# Mutating a minibinder against V-type proton ATPase subunit G

The target was V-type proton ATPase subunit G from Leotiomycetes.

Target sequence: MSAQNSAGIQTLLDAEREAQKIVQRAREYRTKRVKEARDEAKKEIDQYKKSKDDEFKKFESEHSSGNKRAEEDAEKDAEKQIAGIHVAGKKGQDQVVKDLLKAVFDVKPVAPERIEVPV

Starting binder sequence: SSDKEKLKKKVKKEKKEEKKMLQEEKEAKEKLKKVIKKVDDDDDDDDDEEIKKLKKRLLKLIDELEDLEAEDKVIIKFLKALEDILDDD

Structure prediction before any mutation:
Amino acid sequence: MSAQNSAGIQTLLDAEREAQKIVQRAREYRTKRVKEARDEAKKEIDQYKKSKDDEFKKFESEHSSGNKRAEEDAEKDAEKQIAGIHVAGKKGQDQVVKDLLKAVFDVKPVAPERIEVPV
Amino acid sequence: SSDKEKLKKKVKKEKKEEKKMLQEEKEAKEKLKKVIKKVDDDDDDDDDEEIKKLKKRLLKLIDELEDLEAEDKVIIKFLKALEDILDDD
């Protein structure tokens, strides 16, 4: 530390040290929340994927034993039921909240772009 | 509905934590600005290369804190929307 400006340098170093602690704490908290949100979203996606596969297989079993026109109707019905599952998921508002938390974390990496540093 | 109440408590807790982080970031930023201004007012700092380097590092930290504030504000906004949905209606 320079003896000429040691009081000013010490003041700047102290302020830097305090601010760095807050930046580090905020970034650690963000990393934790992003990881938790990503894990929750993957879990929900896997559950939705399994539910859609089960629903599609059920429609295939019920309609493909008929004829090809039934297959086309089953595809339309599956699409309609998938949309209905998303709407029915709002019945237990927990799903809406999880989707919004996912959107918050996904939007942050895309919208501000200042976090999109390739690592 | 028991799951709904757990989620309401979690959202409220997380909103409170985000507001606390936002306030700390704002206070750190304002403190850095005050310290830089105080050193600039002393006139003795123009010739010292170490002081110039430190001020530049503090300005970078101010930029980082501004970025974190923006992120916290977005998160708080979404958490408020979630609270409204869970309270409603």

All structures and binding effects described here were computed, not measured.

## 1. Leu54Phe and Ile75Phe

The binder mutations Leu54Phe and Ile75Phe weakened predicted binding, so the starting design remained the parent, the best design so far. Leu54 had packed against target Ile9, Leu12 and Leu13, and Ile75 against target Val104. The variant could not be placed reliably on the target. The rings may have been too bulky, but neither could be blamed individually.

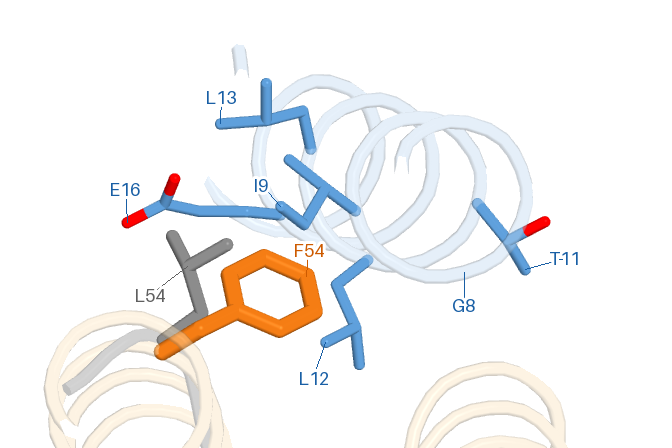
Leu54Phe near target Ile9, Leu12 and Leu13, with the variant overlaid on the parent's pose, the old side chain gray, the new one orange and target residues blue. These views use one predicted model apiece and draw its polar contacts as dashes; the description keeps to bonds found in a majority of the models.

## 2. Asp3Lys and Asp72Thr

With Asp3Lys and Asp72Thr, predicted binding was about the same, and the parent stayed. Binder position 3, previously without a steady partner, only grazed target Gln47. Position 72 traded its salt bridge with target Arg30 for a hydrogen bond, which may have partly compensated.

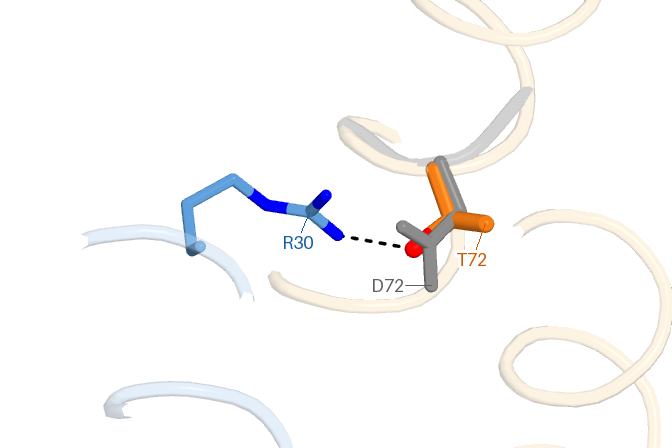
Asp72Thr beside target Arg30, with the parent overlaid on the new pose.

## 3. Asp3Lys and Ile75Asp

The variant carrying Asp3Lys and Ile75Asp was predicted to bind more tightly and became the parent. The pose shifted: position 75, in the binder's second helix, left target Val104 and formed salt bridges with target Arg30 and Arg33, while binder Glu25 lost its bridge to Arg30. Lys3 only brushed target Glu44 and had brought no evident gain in step 2, so placing a carboxylate near the arginines was the likelier cause.

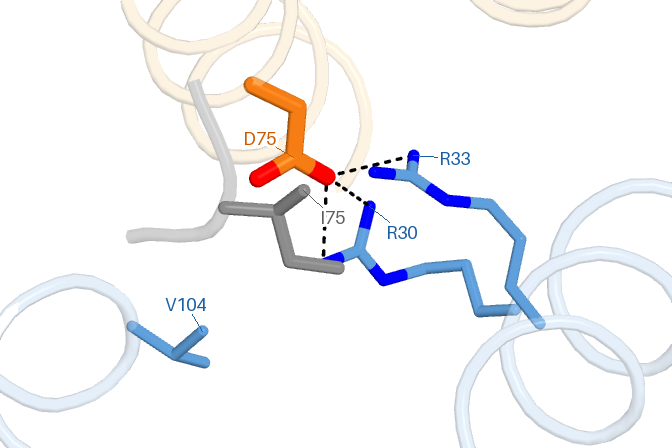
Ile75Asp with target Arg30, Arg33 and Val104.

## 4. Leu54Phe and Asp72Gln

Predicted binding was weaker with Leu54Phe and Asp72Gln, and both were dropped. They replaced the leucine against target Ile9, Leu12 and Leu13 and an aspartate paired with target Arg30. No dependable pose emerged, as in step 1, which cast suspicion on the shared Phe54 without isolating it.

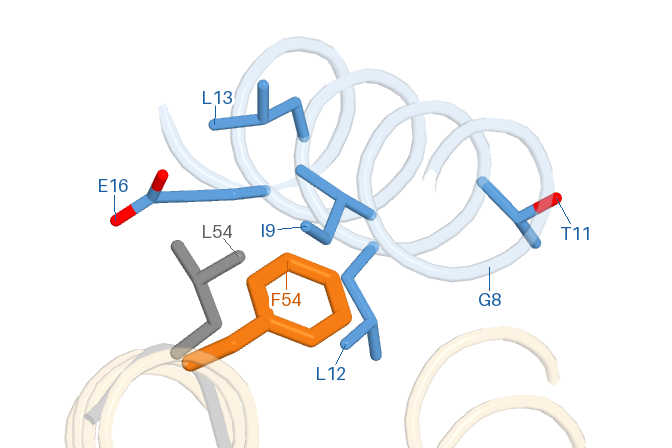
Leu54Phe near target Ile9, Leu12 and Leu13, with the variant overlaid on the parent's pose.

## 5. Glu14Val and Asp89Met

Glu14Val and Asp89Met strengthened predicted binding and were carried forward. In the binder's first helix, Glu14 had hydrogen-bonded to target Tyr29 and paired with Arg33, but also sat near the like charge of target Glu36. Valine instead packed against target Val34 and Ala37. At the binder's C-terminus, Met89 reached target Ile45 and Tyr48, where aspartate had made no lasting contact. New nonpolar packing at either site, or relief of repulsion, could explain the gain.

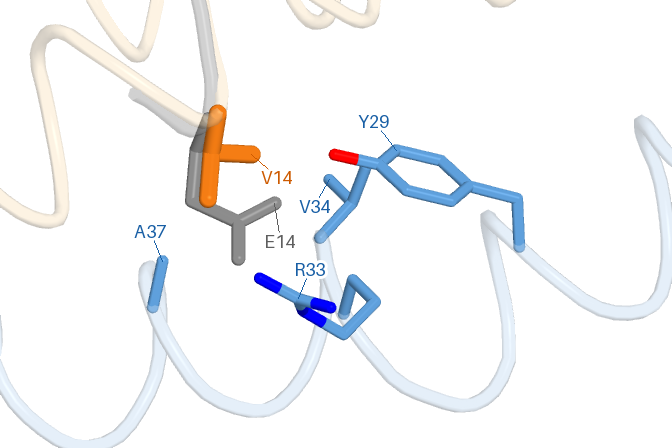
Glu14Val among target Tyr29, Arg33, Val34 and Ala37, with the parent overlaid on the new pose.

## 6. Glu24Gln and Glu71Asp

Glu24Gln and Glu71Asp left predicted binding essentially unchanged and were not kept. Binder position 24 exchanged a salt bridge with target Arg25 for a hydrogen bond, and the shorter acid at 71 still paired with target Arg30. Both arginines retained a partner, probably explaining the tolerance.

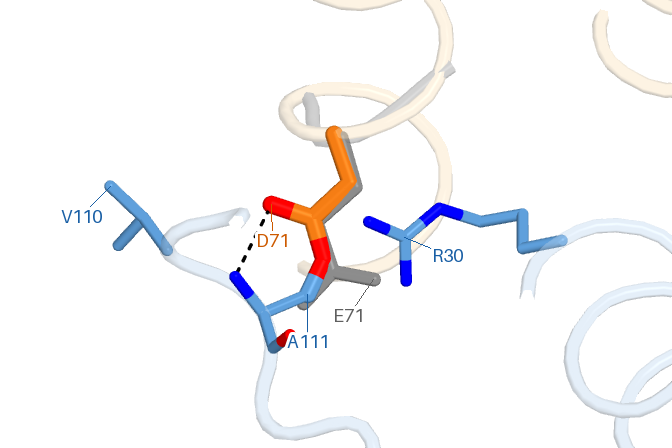
Glu71Asp with target Arg30, Val110 and Ala111, the parent overlaid on the new pose.

## 7. Met21Leu and Met89Gln

With Met21Leu and Met89Gln, the binder was predicted to bind more weakly, so the parent stood. Leu21 kept methionine's contact with target Ala26 and added Tyr29. Gln89 still lay against target Tyr48 but lost Ile45, suggesting that a polar amide suited this hydrophobic patch less well than methionine.

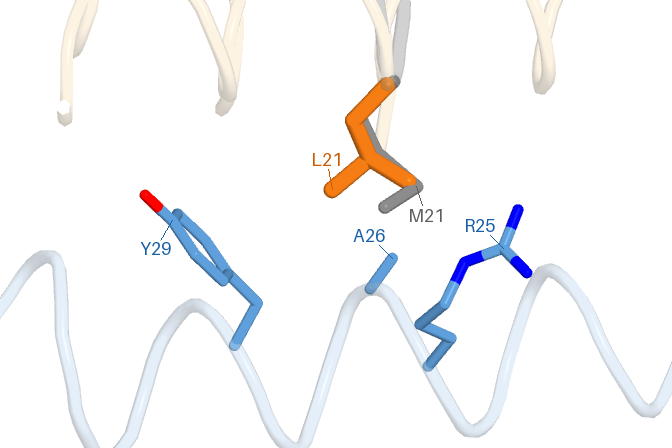
Met21Leu beside target Arg25, Ala26 and Tyr29.

## 8. Leu7Phe, Leu54Phe and Leu61Ile

Leu7Phe, Leu54Phe and Leu61Ile made predicted binding far weaker and were discarded. Phe7 retained leucine's target partners, Glu40, Ala41 and Glu44. Phe54 exchanged target Ile9 for Glu16, and Ile61 exchanged target Glu16 for Ala19. Binder Glu50 and Ile51 also lost Ile9, as though the ring at 54 had pried this end of the helix away, although the other mutations may have contributed.

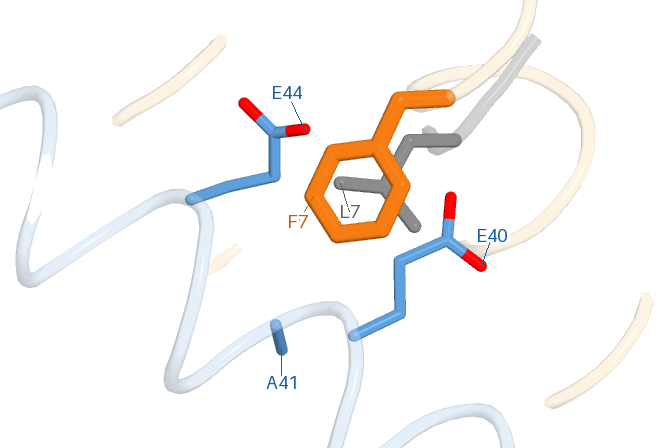
Leu7Phe against target Glu40, Ala41 and Glu44.

## 9. Leu7Thr, Glu71Lys and Asp72Thr

Predicted binding was stronger after Leu7Thr, Glu71Lys and Asp72Thr, and this variant became the parent. Thr7 kept the contacts with target Glu40, Ala41 and Glu44, where a small polar residue may have suited the charged surroundings. Lys71 still lay against target Arg30 but lost the salt bridge, and Thr72 gave up a marginal contact with that arginine. Elsewhere, binder Ala28, Lys31 and Leu68 gained packing against target Ile22, Glu18 and Arg27, respectively. The contacts did not reveal which mutation helped.

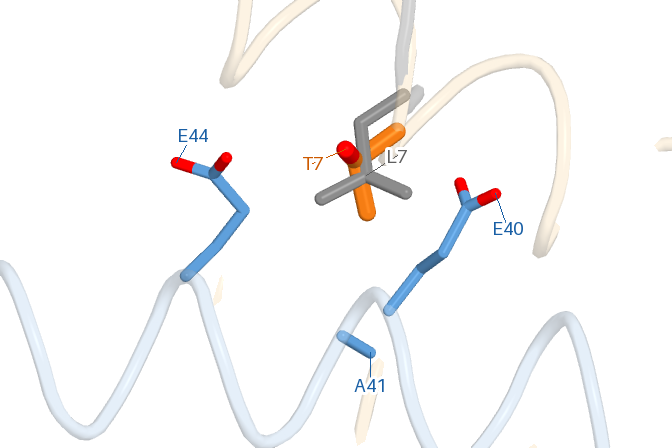
Leu7Thr against target Glu40, Ala41 and Glu44.

## 10. Glu18Ser and Phe78Met

Glu18Ser and Phe78Met gave a design predicted to bind more tightly, and both were kept. Glu18 had packed against target Tyr29 and Val34, which serine hardly reached, while binder Val14 gained contact with Tyr29. Met78 lay against target Arg38, as phenylalanine had. A smaller residue at 18 or a more flexible one at 78 may have let the helices settle together.

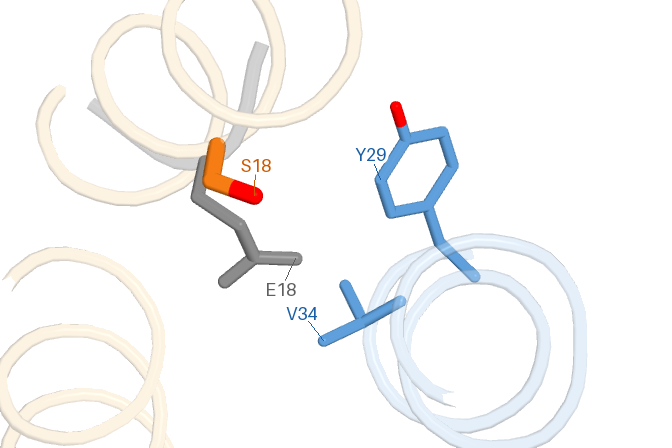
Glu18Ser near target Tyr29 and Val34.

## 11. Lys10Leu, Lys26Ile and Glu27Ala

Lys10Leu, Lys26Ile and Glu27Ala made little difference to predicted binding, and the parent stayed. Leu10 lost lysine's salt bridges with target Glu36 and Glu40 but preserved its packing against Ala37 and Glu40, suggesting that the charge was dispensable. Binder positions 26 and 27 had no steady target contact before or after.

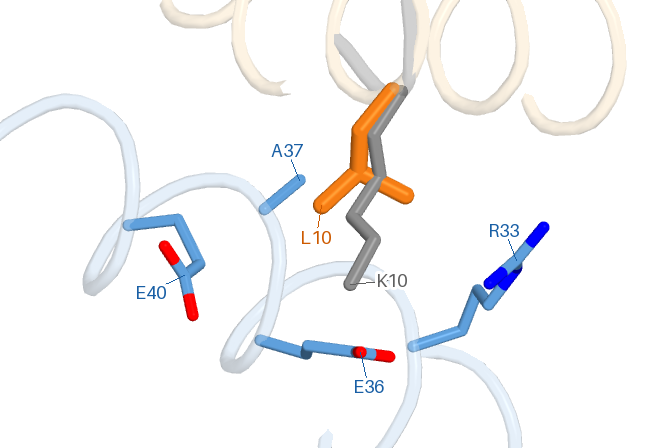
Lys10Leu near target Glu36, Ala37 and Glu40, with the parent overlaid on the new pose.

## 12. Thr7Phe and Asp75Glu

The Thr7Phe and Asp75Glu variant was predicted to bind far more weakly and was dropped. Phe7 touched target Glu40 and Glu44 but lost Ala41, and nearby binder Lys10 lost target Ala37. Glu75 preserved both the salt bridge with target Arg30 and the contact with Val34. Phe7 had also appeared in the large loss of step 8, so bulk there was a plausible cause, though the longer acid could not be cleared.

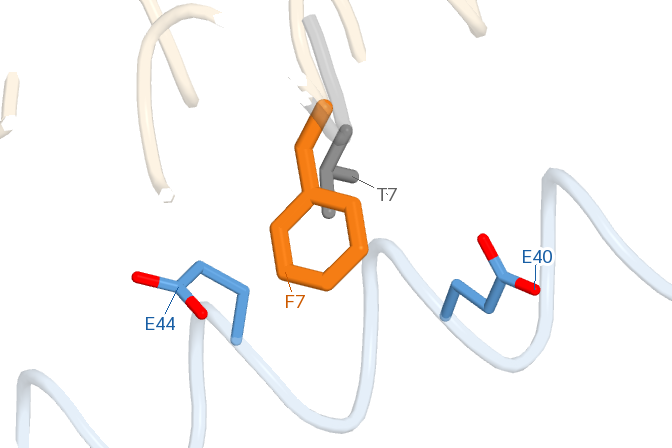
Thr7Phe beside target Glu40 and Glu44, with the parent overlaid on the new pose.

## 13. Met21Leu and Lys37Ala

Predicted binding held about steady with Met21Leu and Lys37Ala, and neither was adopted. Leucine covered target Ala26 and Tyr29 as methionine had, and binder position 37 remained without a steady partner. This tolerance pointed to Met89Gln as the likelier liability in step 7, although the parent had since changed.

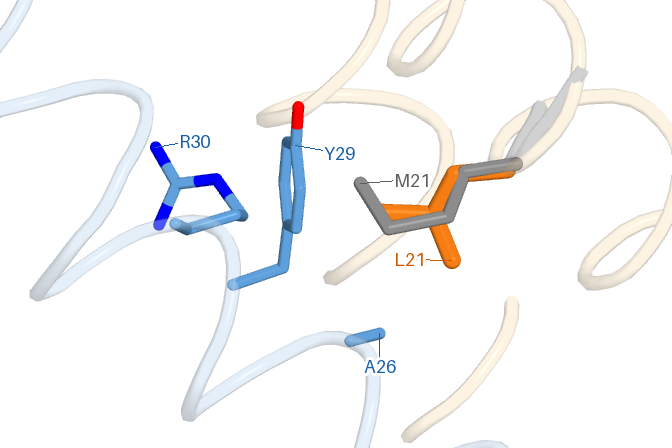
Met21Leu beside target Ala26, Tyr29 and Arg30.

## 14. Lys10Leu, Glu50Lys and Leu61Val

Combining Lys10Leu, Glu50Lys and Leu61Val left predicted binding similar and the parent in place. Leu10 again kept its packing without the salt bridges. Binder position 50 touched target Ile9 with either charge, consistent with a contact through side-chain carbons. The shorter Val61 met target Ala19 instead of Glu16 and Gln20.

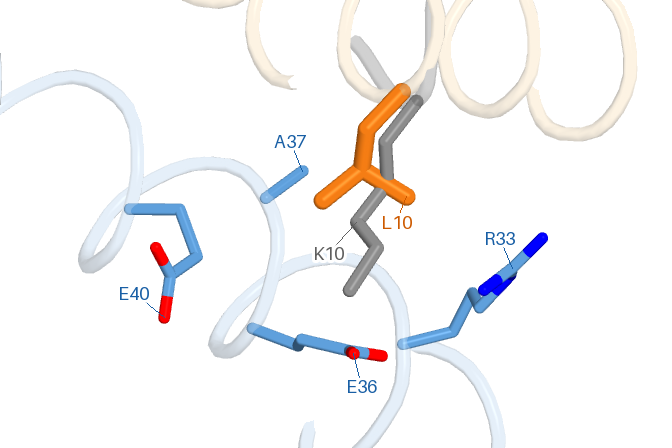
Lys10Leu with target Arg33, Glu36, Ala37 and Glu40.

## 15. Asp40Leu and Glu64Met

With Asp40Leu and Glu64Met, the binder was predicted to bind about as tightly as the parent, which was retained. Leu40 made a new contact with target Leu12, whereas Met64 forfeited the salt bridge with target Arg27 and only skimmed Val23 and Arg27. Binder Glu50 and Leu54 also lost target Ile9. Gains and losses may have cancelled.

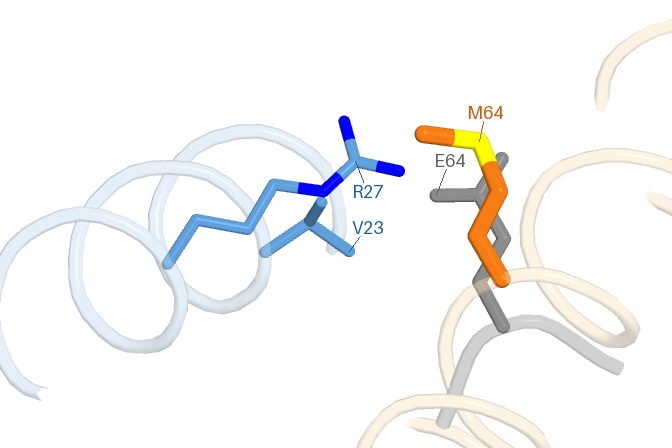
Glu64Met near target Val23 and Arg27.

## 16. Val14Leu and Leu65Phe

Predicted binding was weaker with Val14Leu and Leu65Phe, so neither was kept. Leu14 held on to target Tyr29 and Ala37 but exchanged Val34 for Arg33. Phe65 extended leucine's contact with target Val23 to Ala19 and Ile22, while binder Leu68 lost target Arg27. Both mutations added bulk within the interface, and either may have disturbed a close fit.

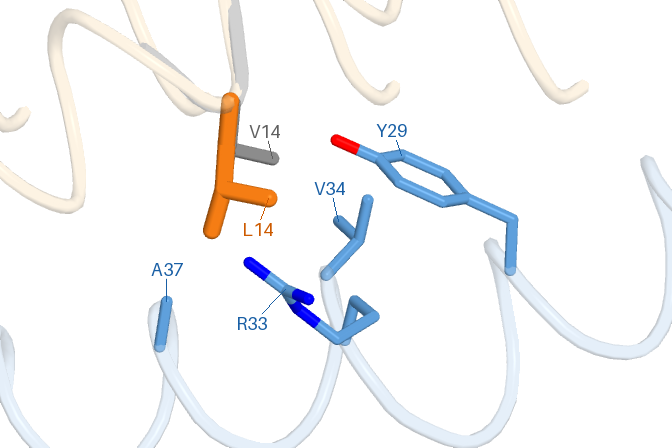
Val14Leu among target Tyr29, Arg33, Val34 and Ala37.

## 17. Asp43Val and Glu50Lys

Asp43Val and Glu50Lys produced no clear change in predicted binding and were set aside. In the binder's connecting loop, Val43 packed against target Gln4 and Asn5, where aspartate had only grazed Asn5. Lys50 kept the contact with target Ile9. Extra packing at this polar end of the target apparently added little.

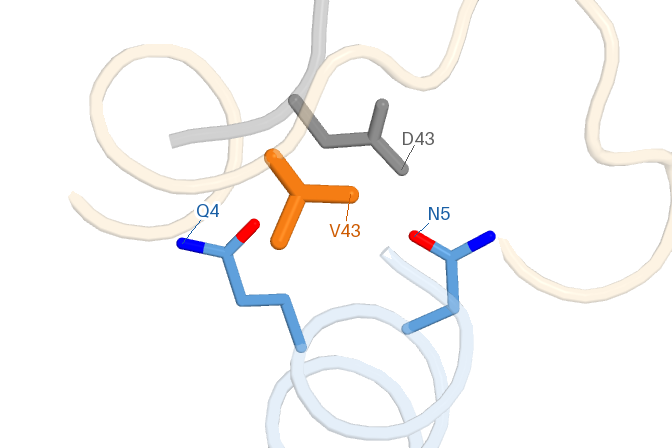
Asp43Val beside target Gln4 and Asn5, with the parent overlaid on the new pose.

## 18. Met21Lys, Asp43Phe and Leu54Met

After Met21Lys, Asp43Phe and Leu54Met, predicted binding was much the same, and the parent stayed. Lys21 kept target Tyr29 but lost Ala26, perhaps offset by Phe43 spreading over target Gln4, Asn5 and Gly8. Met54 preserved leucine's contacts with target Ile9, Leu12 and Leu13, suggesting that a flexible chain fitted there more readily than a rigid ring.

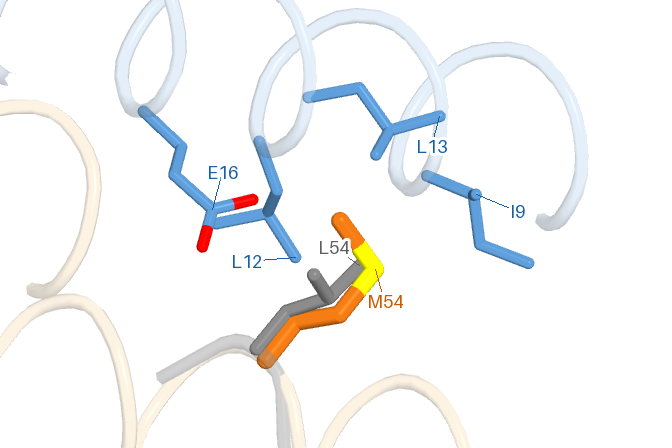
Leu54Met among target Ile9, Leu12, Leu13 and Glu16.

## 19. Lys4Leu and Val35Thr

Lys4Leu and Val35Thr scarcely altered predicted binding and were not carried forward. Either residue at binder position 4 only brushed target Glu44. Thr35, similar in shape to valine, stayed against target Ala15 while exchanging Leu12 for Thr11, apparently an even trade.

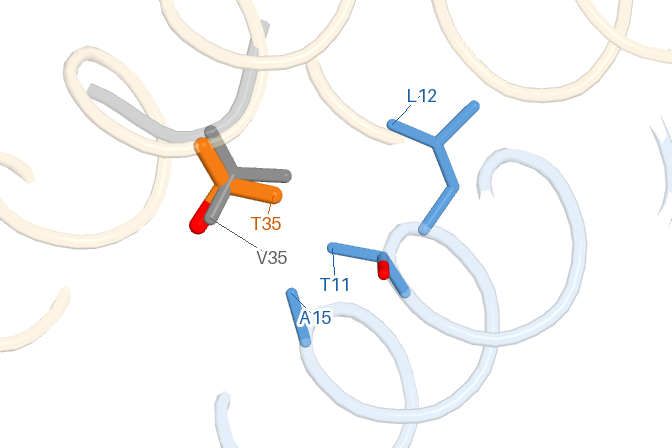
Val35Thr near target Thr11, Leu12 and Ala15.

## What the target wants from a binder

The best design came from step 10 and was predicted to bind far more tightly than the start, with a confidently modelled interface. It carried Asp3Lys, Leu7Thr, Glu14Val, Glu18Ser, Glu71Lys, Asp72Thr, Ile75Asp, Phe78Met and Asp89Met.

Final binder sequence: SSKKEKTKKKVKKVKKESKKMLQEEKEAKEKLKKVIKKVDDDDDDDDDEEIKKLKKRLLKLIDELEDLEAKTKVDIKMLKALEDILDDM

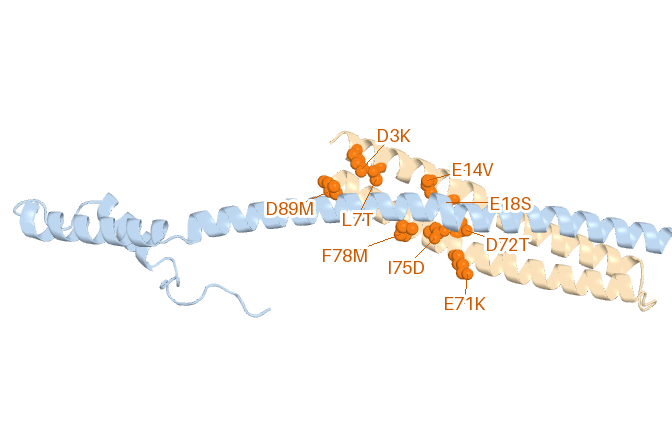
The final complex, with the target pale blue, the binder pale orange and side chains that differ from the start as orange spheres.

The predictions favored two binder helices running along the target's helical stretch from Ile9 to Tyr48. Because mutations were always combined, the preferences at single positions remained inferences. At one end, leucine or methionine at binder position 54 suited target Ile9, Leu12 and Leu13. At the other, Met89 suited target Ile45 and Tyr48.

Between these ends, the predictions favored compact binder residues: Asp75 paired with target Arg30, Val14 against target Tyr29, Val34 and Ala37, and Thr7 beside target Ala41. A small Ser18 was favored together with a flexible Met78 against target Arg38. The binder's charges at 10, 24 and 50 appeared negotiable, and hydrophobic residues at 40 or 43 brought no net predicted gain.

The changes to avoid were those associated with weaker predicted binding: phenylalanine at binder position 7 or 54, glutamine at 89, and joint enlargement of 14 and 65. Phenylalanine and glutamate at 75 also remained suspect. Overall, the predictions favored side chains sized to lie close against the target helix over added bulk.